# Nanobody edits against a DUF4242 domain

A tyrosine set in a loop crowded with aspartates and glutamates is the landmark of this site on a DUF4242 domain-containing protein from Pseudomonadota. Nearby strands present aromatic and aliphatic side chains.

Target sequence: MPTLYYVQGFRAKGRKLEPDVPQAKKTAEAAIAAAERIALTRAGVWAYSADVDVEADTYDEPKVLFSAGTLPEGLLG

Starting nanobody (VHH): QLQLVESGGGLVQAGGSLRLSCTASGRSDIMGWFRQGPGKEREFVALIVVEVDVTYYADSVKGRFTISRDNAKNTLYLQMNSLKSEDTAVYYCAAIQLPILRRGISRYWGKGTRVTVSS

Predicted starting complex, target first:
């Protein structure tokens, strides 16, 4: 089944964090590089991978590739 | 609610070709094709990760089938070449939306289009 790579930033809005729409990347390295760039303009960011079982209605626990800044509680585990 | 409409199925001789189409009413993270042959369970055929055009294929169709997408038409294609009788099935378009904040997967199915490969 496919391994997907994503990067997602979080914007500060008052006392809350608002999530950006996650962006897909072709590789772990591309997701990490994007996260490093996004960290410069976001309150927090993470890059992750997930194996998706497209035949089942389940999803694997994401593997954190990179994180920086302020993230929502519980996001990383 | 995401809607998926397939077309392009039909009767074709072994060794022939068909192209299936699927038009989506909205955005998804993954689009793909599944099939269900007579007396069999539904099985994976091919998928594409929409934003980056990364493709995956079941071993049984590698080298014969090609999945692609036309962003302007929001349409998914399956080009099926060198068809075999074993490819006879109802082919379903599928779309998967991944959660932004770790909620469950949303999965949508088309009604299916029948492909019959005669020898």
């Amino acid at each position: 089944m496919p391994t997907l790579y994503y990067v997602q930033g979080f914007r500060a809005k008052g006392r809350k964090l608002e999530p950006d729409v996650p962006q897909a990347k072709k590789t772990a390295e591309a997701a990490i590089a994007a996260a490093e760039r996004i960290a410069l303009t976001r309150a927090g960011v993470w890059a992750y991978s997930a194996d998706v079982d497209v035949e089942a209605d389940t999803y694997d626990e994401p593997k954190v590739l990179f994180s920086a800044g302020t993230l929502p509680e519980g996001l990383l585990g | 609610q995401l809607q998926l409409v397939e077309s392009g199925g039909g009767l074709v001789q072994a060794g022939g070709s068909l192209r299936l189409s699927c038009t989506a009413s909205g955005r998804s993270d993954i689009m793909g094709w599944f099939r269900q042959g007579p007396g069999k369970e539904r099985e994976f055929v091919a998928l594409i990760v929409v934003e980056v055009d990364v493709t995956y294929y079941a071993d049984s169709v590698k080298g014969r089938f090609t999945i692609s997408r036309d962003n302007a038409k929001n349409t998914l294609y399956l080009q099926m070449n060198s068809l075999k009788s074993e490819d006879t099935a109802v082919y379903y378009c599928a779309a998967i939306q991944l959660p932004i904040l770790r909620r469950g997967i949303s999965r949508y199915w088309g009604k299916g289009t029948r492909v019959t490969v005669s020898s």

All structures here are computed, and the effects on binding are estimates that no experiment has tested. Numbering runs sequentially along each chain, without an antibody scheme. Each mutant is built on, and compared with, the best design so far.

## R103K

R103K, in the binder's CDR3 loop, is predicted to be neutral. Arg103 only grazes target Tyr59, so little is lost when lysine finds no steady partner. The starting design stays.

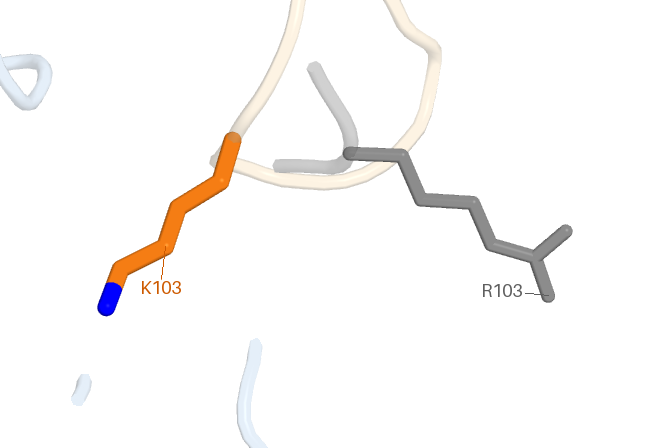
R103K, with the old binder laid onto the new pose, the old side chain gray and the new orange; target residues, blue in close-ups, are too distant to draw. The close-ups each come from a single predicted structure, whose polar contacts are dashed; the text goes by what most predictions agree on, which may be fewer bonds.

## L98M

Predicted binding is unchanged by L98M, also in CDR3. Methionine rests against target Tyr6 as leucine does, suggesting that either flexible hydrophobe serves. The edit is not kept.

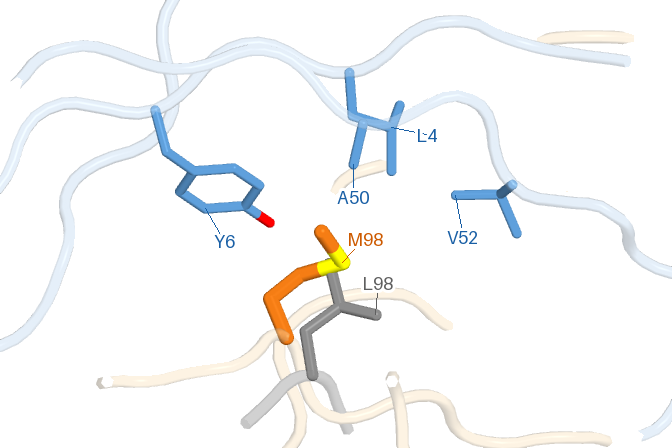
L98M beside target Leu4, Tyr6, Ala50 and Val52.

## R107K

Near the end of CDR3, R107K is predicted to be neutral. Arginine hydrogen-bonds to the backbone of target Asp53, Val54 and Ala56 and forms a salt bridge with Asp57, whereas lysine retains only the Ala56 bond. The contacts do not explain this tolerance. Arginine stays.

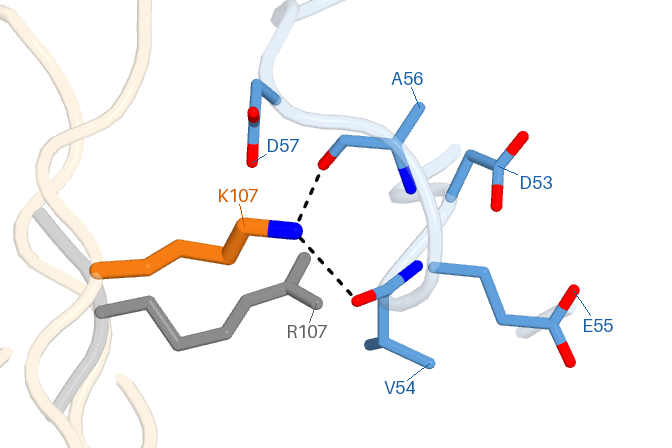
R107K against the target loop from Asp53 to Asp57.

## R102P

The modelled interface holds steady with R102P. This CDR3 arginine merely brushes target Glu61 and Pro62, and proline makes no lasting contact, so the position looks peripheral. The edit is set aside.

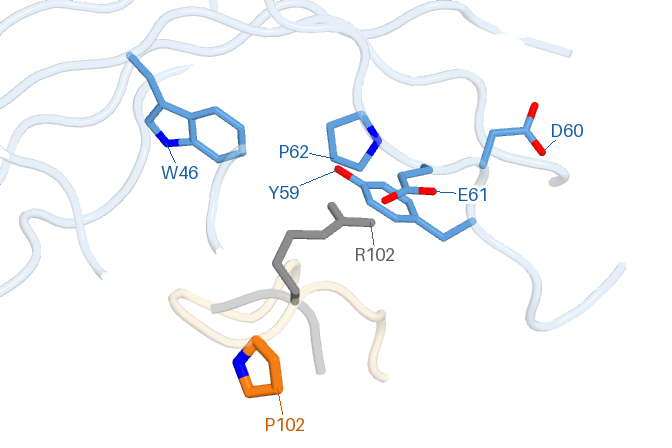
R102P near target Trp46, Tyr59, Glu61 and Pro62.

## E51L and I100H

Together, E51L and I100H are predicted to be neutral. In CDR2, leucine gives up Glu51's hydrogen bond to the backbone of target Ala24. In CDR3, histidine keeps Ile100's contact with target Pro22, trades Pro19 for Tyr6 and hydrogen-bonds to Tyr48. Loss and gain may cancel, and neither edit is kept.

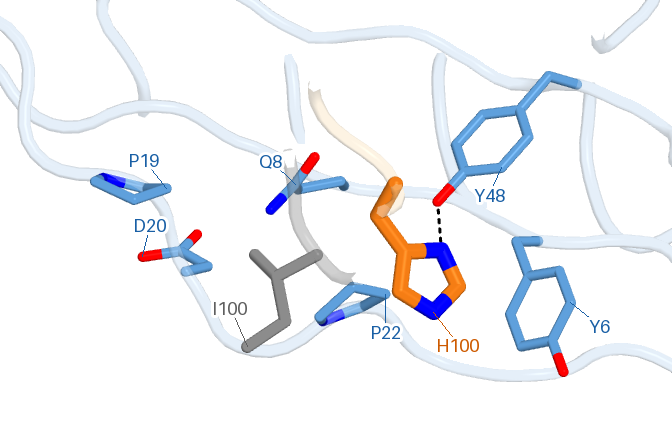
I100H among target Tyr6, Pro19, Pro22 and Tyr48.

## Y56L

Y56L, just past CDR2, leaves predicted binding much the same. Both side chains lie against target Pro2, which apparently does not need an aromatic partner. Tyrosine remains.

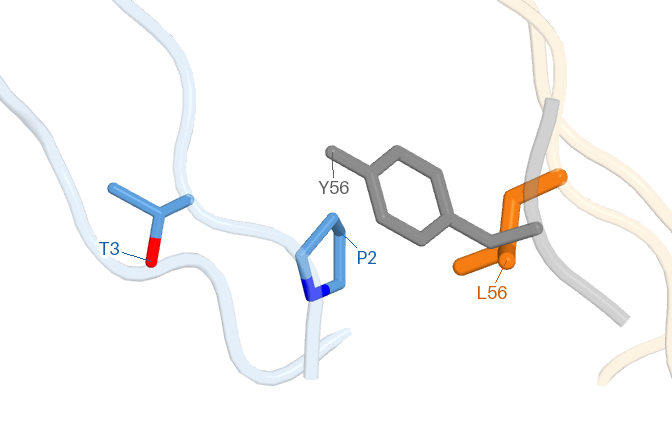
Y56L beside target Pro2 and Thr3.

## V54E and R107T

Predicted binding is weaker with V54E and R107T, and the pair is dropped. Binder Val54 had touched target Lys26, while binder Arg107 held the acidic loop. The mutant cannot be placed reliably. Losing the long cationic side chain, a feature lysine preserved, is a plausible cause, but V54E may contribute.

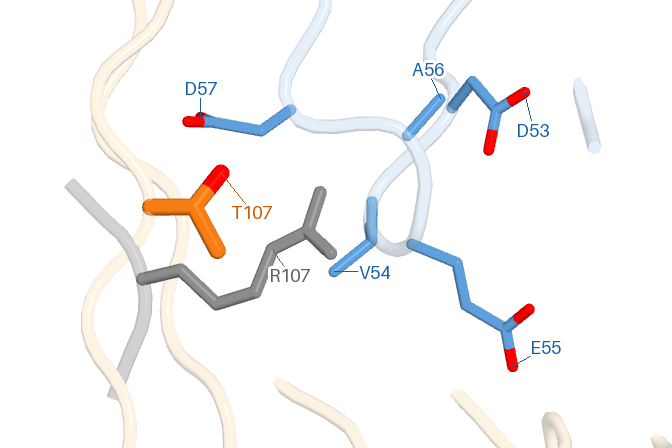
R107T with the target loop from Asp53 to Asp57.

## I100R

I100R is predicted to be neutral and is not adopted. Like isoleucine, arginine lies against target Pro19 and Pro22, presumably using its aliphatic stem. The nanobody shifts, exchanging contacts elsewhere for no net gain.

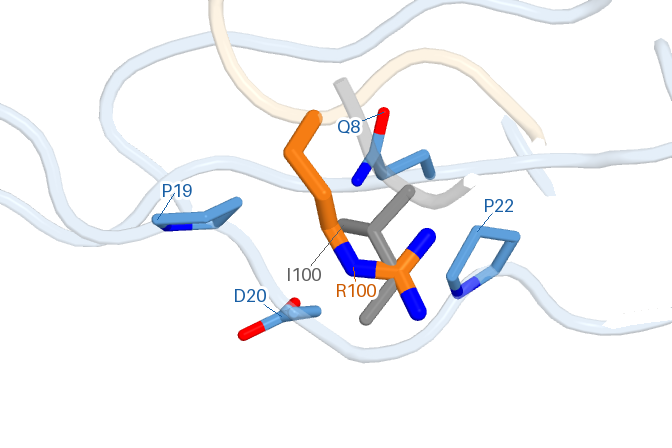
I100R near target Gln8, Pro19, Asp20 and Pro22.

## V52E and I96H

The combination of V52E and I96H is predicted to be deleterious and is discarded. Binder Val52, in CDR2, had nestled against target Ala24, Lys25 and Lys26, while Ile96 in CDR3 had no regular partner. Glutamate may spoil that packing despite the nearby lysines, but the mutant's placement is uncertain and neither edit is tested alone.

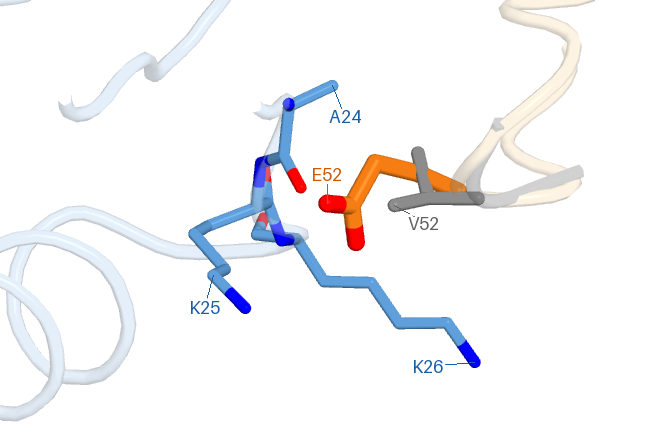
V52E laid onto the earlier design's pose, beside target Ala24, Lys25 and Lys26.

## P99H

With P99H in CDR3, predicted binding is far stronger. Proline had no steady contact, and histidine only skims target Tyr59. The larger change is next door, where binder Ile100 gains packing against target Trp46, Tyr48 and Tyr59. Removing proline's backbone constraint may let the loop settle onto these aromatics, although binder Phe44 loses target Val54 and binder Leu98 loses target Tyr6. This mutant becomes the best design so far.

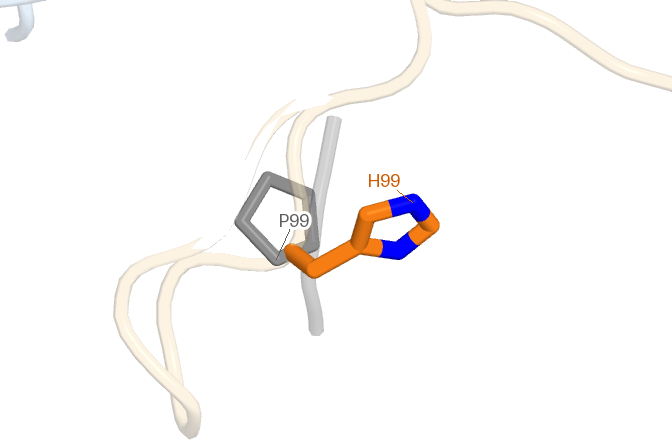
P99H, with no target residue near enough to draw.

## I105K

The modelled interface improves with I105K, which is carried forward. The CDR3 isoleucine had leaned on target Asp57, Thr58 and Tyr59. Lysine still touches Asp57, but adds hydrogen bonds to the backbone of target Asp53, Ala56 and Thr58 and a salt bridge with Asp60. An ammonium group seems well matched to this loop, whose carbonyls and carboxylates a hydrocarbon cannot satisfy.

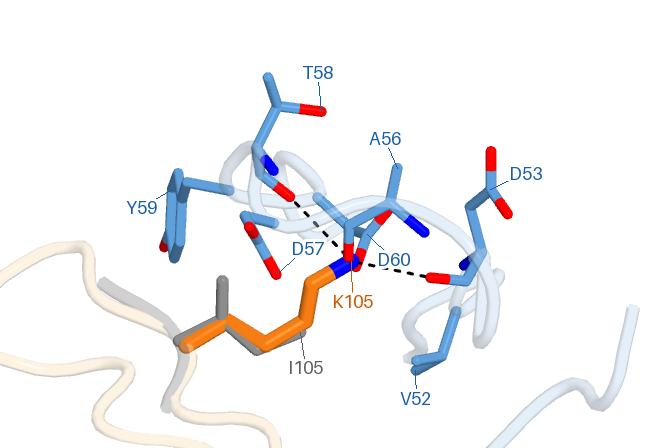
I105K among target Asp53, Ala56, Asp57, Thr58 and Asp60.

## S28A

S28A, in CDR1, makes no appreciable difference to predicted binding. Neither serine nor alanine engages the target consistently, and serine stays.

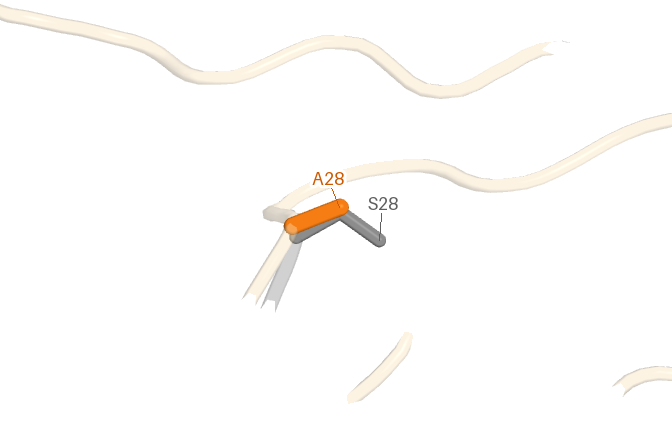
S28A, with no target residue within drawing distance.

## V49I and D53G

The CDR2 edits V49I and D53G are predicted to be beneficial, and both join the best design so far. Isoleucine meets target Leu4 as valine did, and binder position 53 has no steady contact before or after, so the contacts leave the gain unexplained. A snugger fit, a freer turn or less negative charge could each contribute.

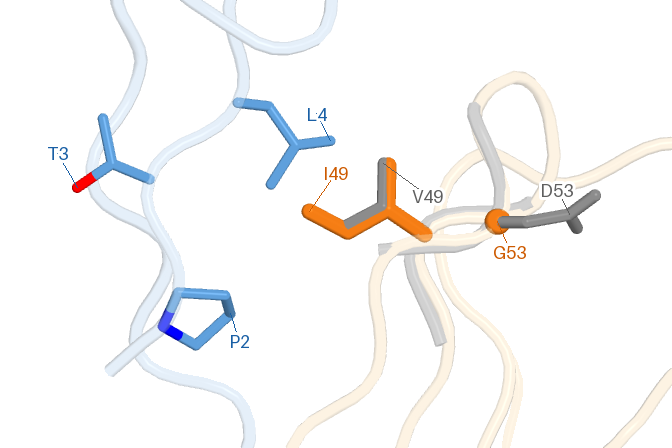
V49I and D53G, with target Pro2, Thr3 and Leu4.

## L98F and K105L

The modelled interface deteriorates sharply with L98F and K105L, so both are rejected. Binder Leu98 by now touches target Val52, and phenylalanine adds target Tyr6, Ala50 and Tyr59. Binder Leu105, however, lies on target Asp57, Thr58 and Tyr59 without lysine's hydrogen bonds, and binder Arg107 loses its bonds to the backbone of target Glu55 and Ala56. Extra packing apparently cannot replace this polar network, which fits the I105K result, though phenylalanine may share the blame.

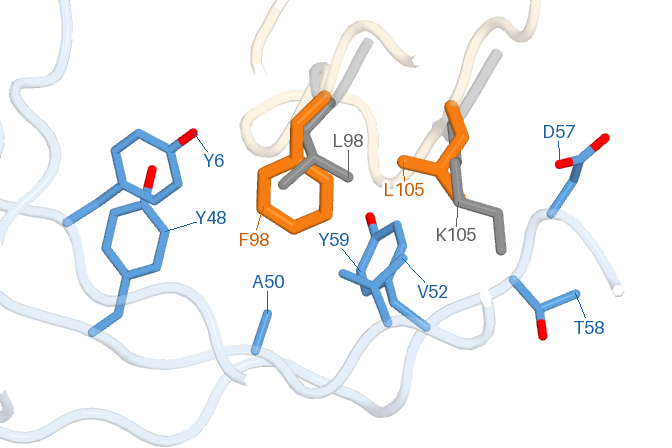
L98F and K105L, with target Tyr6, Val52, Asp57 and Tyr59.

## D29L and E51L

D29L with E51L makes predicted binding far weaker, and neither is retained. Asp29 in CDR1 had hydrogen-bonded to target Tyr6, and binder Glu51 to the backbone of target Ala24. Leucine side chains can do neither, and no dependable binding mode emerges. The earlier tolerance of E51L casts suspicion on D29L, but that was in another background with another partner edit.

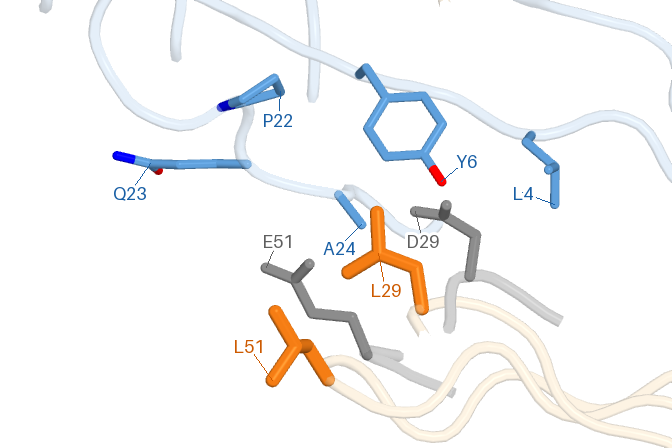
D29L and E51L, with target Tyr6, Gln23 and Ala24.

## L101I

In CDR3, L101I is predicted to be deleterious. Leucine spans target Phe10 and Pro19, whereas isoleucine reaches only Phe10. Since the two are isomers, shape is the likely issue: branching closer to the backbone leaves less bulk at the tip. Leucine stays.

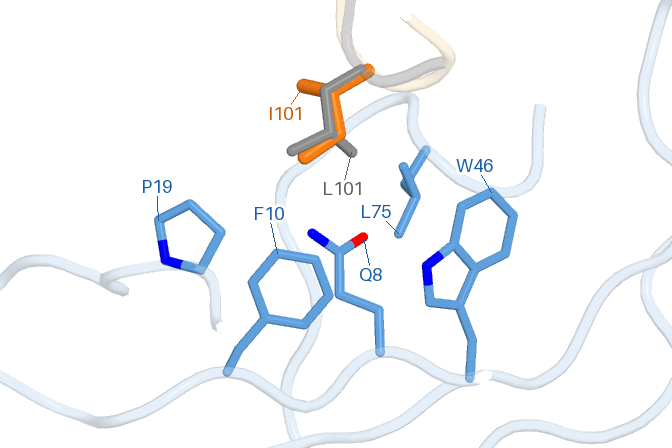
L101I near target Phe10, Pro19 and Trp46.

## R103N and G104P

Predicted binding is much weaker after R103N and G104P, which are dropped. In the best design so far, binder Arg103 lies against target Tyr59 and forms a salt bridge with Glu61, an interaction absent at the start. Asparagine keeps only Tyr59. Binder position 104 has marginal contacts either way, yet binder Leu101 lets go of target Phe10 and Pro19. Proline may therefore distort CDR3, compounding the lost charge.

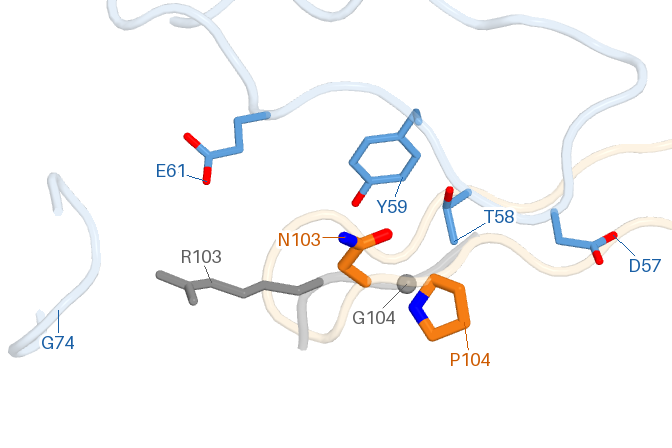
R103N and G104P beside target Asp57, Thr58, Tyr59 and Glu61.

## I100P and R103S

I100P plus R103S is predicted to be strongly deleterious and is not taken forward. Proline keeps Ile100's contacts with target Trp46 and Tyr48 but loses Tyr59. Serine touches target Tyr59 but forfeits arginine's salt bridge with Glu61. That loss is shared with the previous mutant, suggesting that it matters, although neither mutant isolates it.

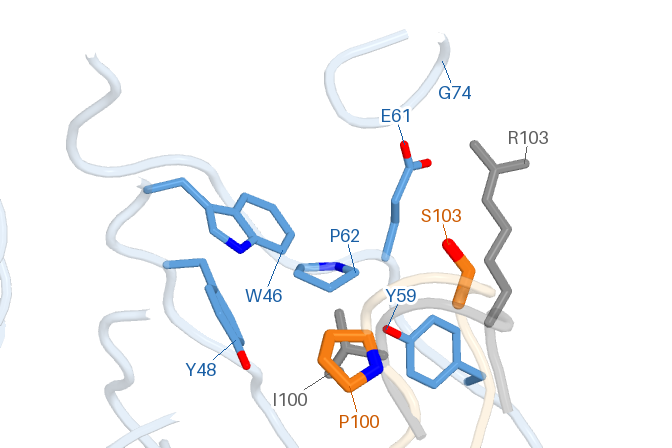
I100P and R103S, with target Trp46, Tyr48, Tyr59 and Glu61.

## I49F and L101N

With I49F and L101N, the modelled interface deteriorates severely, and the pair is rejected. Binder Ile49 had covered target Leu4, and binder Leu101 had bridged target Phe10 and Pro19. Phenylalanine may be too bulky and asparagine too polar, but without a trustworthy pose both ideas remain conjecture.

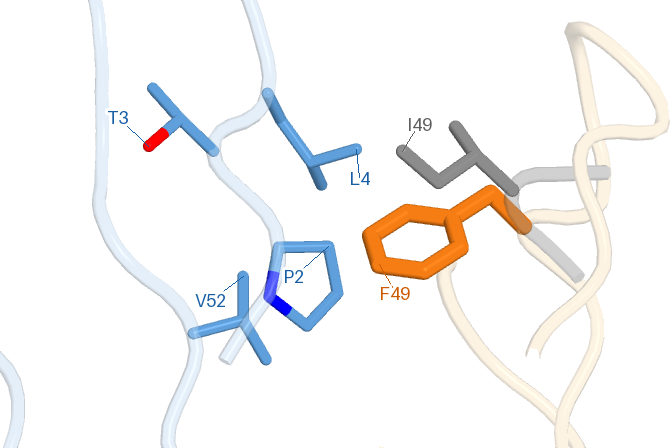
I49F near target Pro2, Thr3, Leu4 and Val52.

## The design with V49I, D53G, P99H and I105K

The overall best design carries V49I, D53G, P99H and I105K. Its predicted binding is far stronger than that of the starting nanobody, and its interface is modelled with confidence.

Final sequence: QLQLVESGGGLVQAGGSLRLSCTASGRSDIMGWFRQGPGKEREFVALIIVEVGVTYYADSVKGRFTISRDNAKNTLYLQMNSLKSEDTAVYYCAAIQLHILRRGKSRYWGKGTRVTVSS

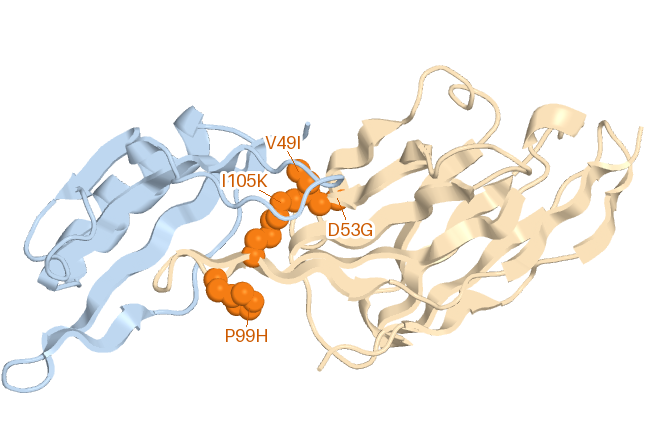
The final complex, with the target pale blue, the binder pale orange and side chains that differ from the start as orange spheres.

## What this target wants from a binder

At the target's acidic loop, the predictions favor long, cationic hydrogen-bond donors. Binder Lys105 and Arg107 engage its backbone, while binder Arg107 and Arg103 pair with target Asp57 and Glu61, respectively.

Across the strands, they favor well-fitted aliphatic side chains: binder Ile100 on target Trp46, Tyr48 and the loop's Tyr59, binder Leu101 on target Phe10 and Pro19, and binder Ile49 on target Leu4. Histidine is preferred to proline at binder position 99, probably through loop shape. Binder Asp29 and Glu51 add hydrogen bonds, and binder Val52 packs along the target's Ala24 to Lys26 stretch.

The predictions disfavor isoleucine at binder positions 101 and 105. Less certainly, because the evidence comes from paired edits, they argue against proline at 100 or 104, short neutral side chains at 103 or 107, glutamate at 52 or 54, a bulky ring at 49, and leucine at both 29 and 51.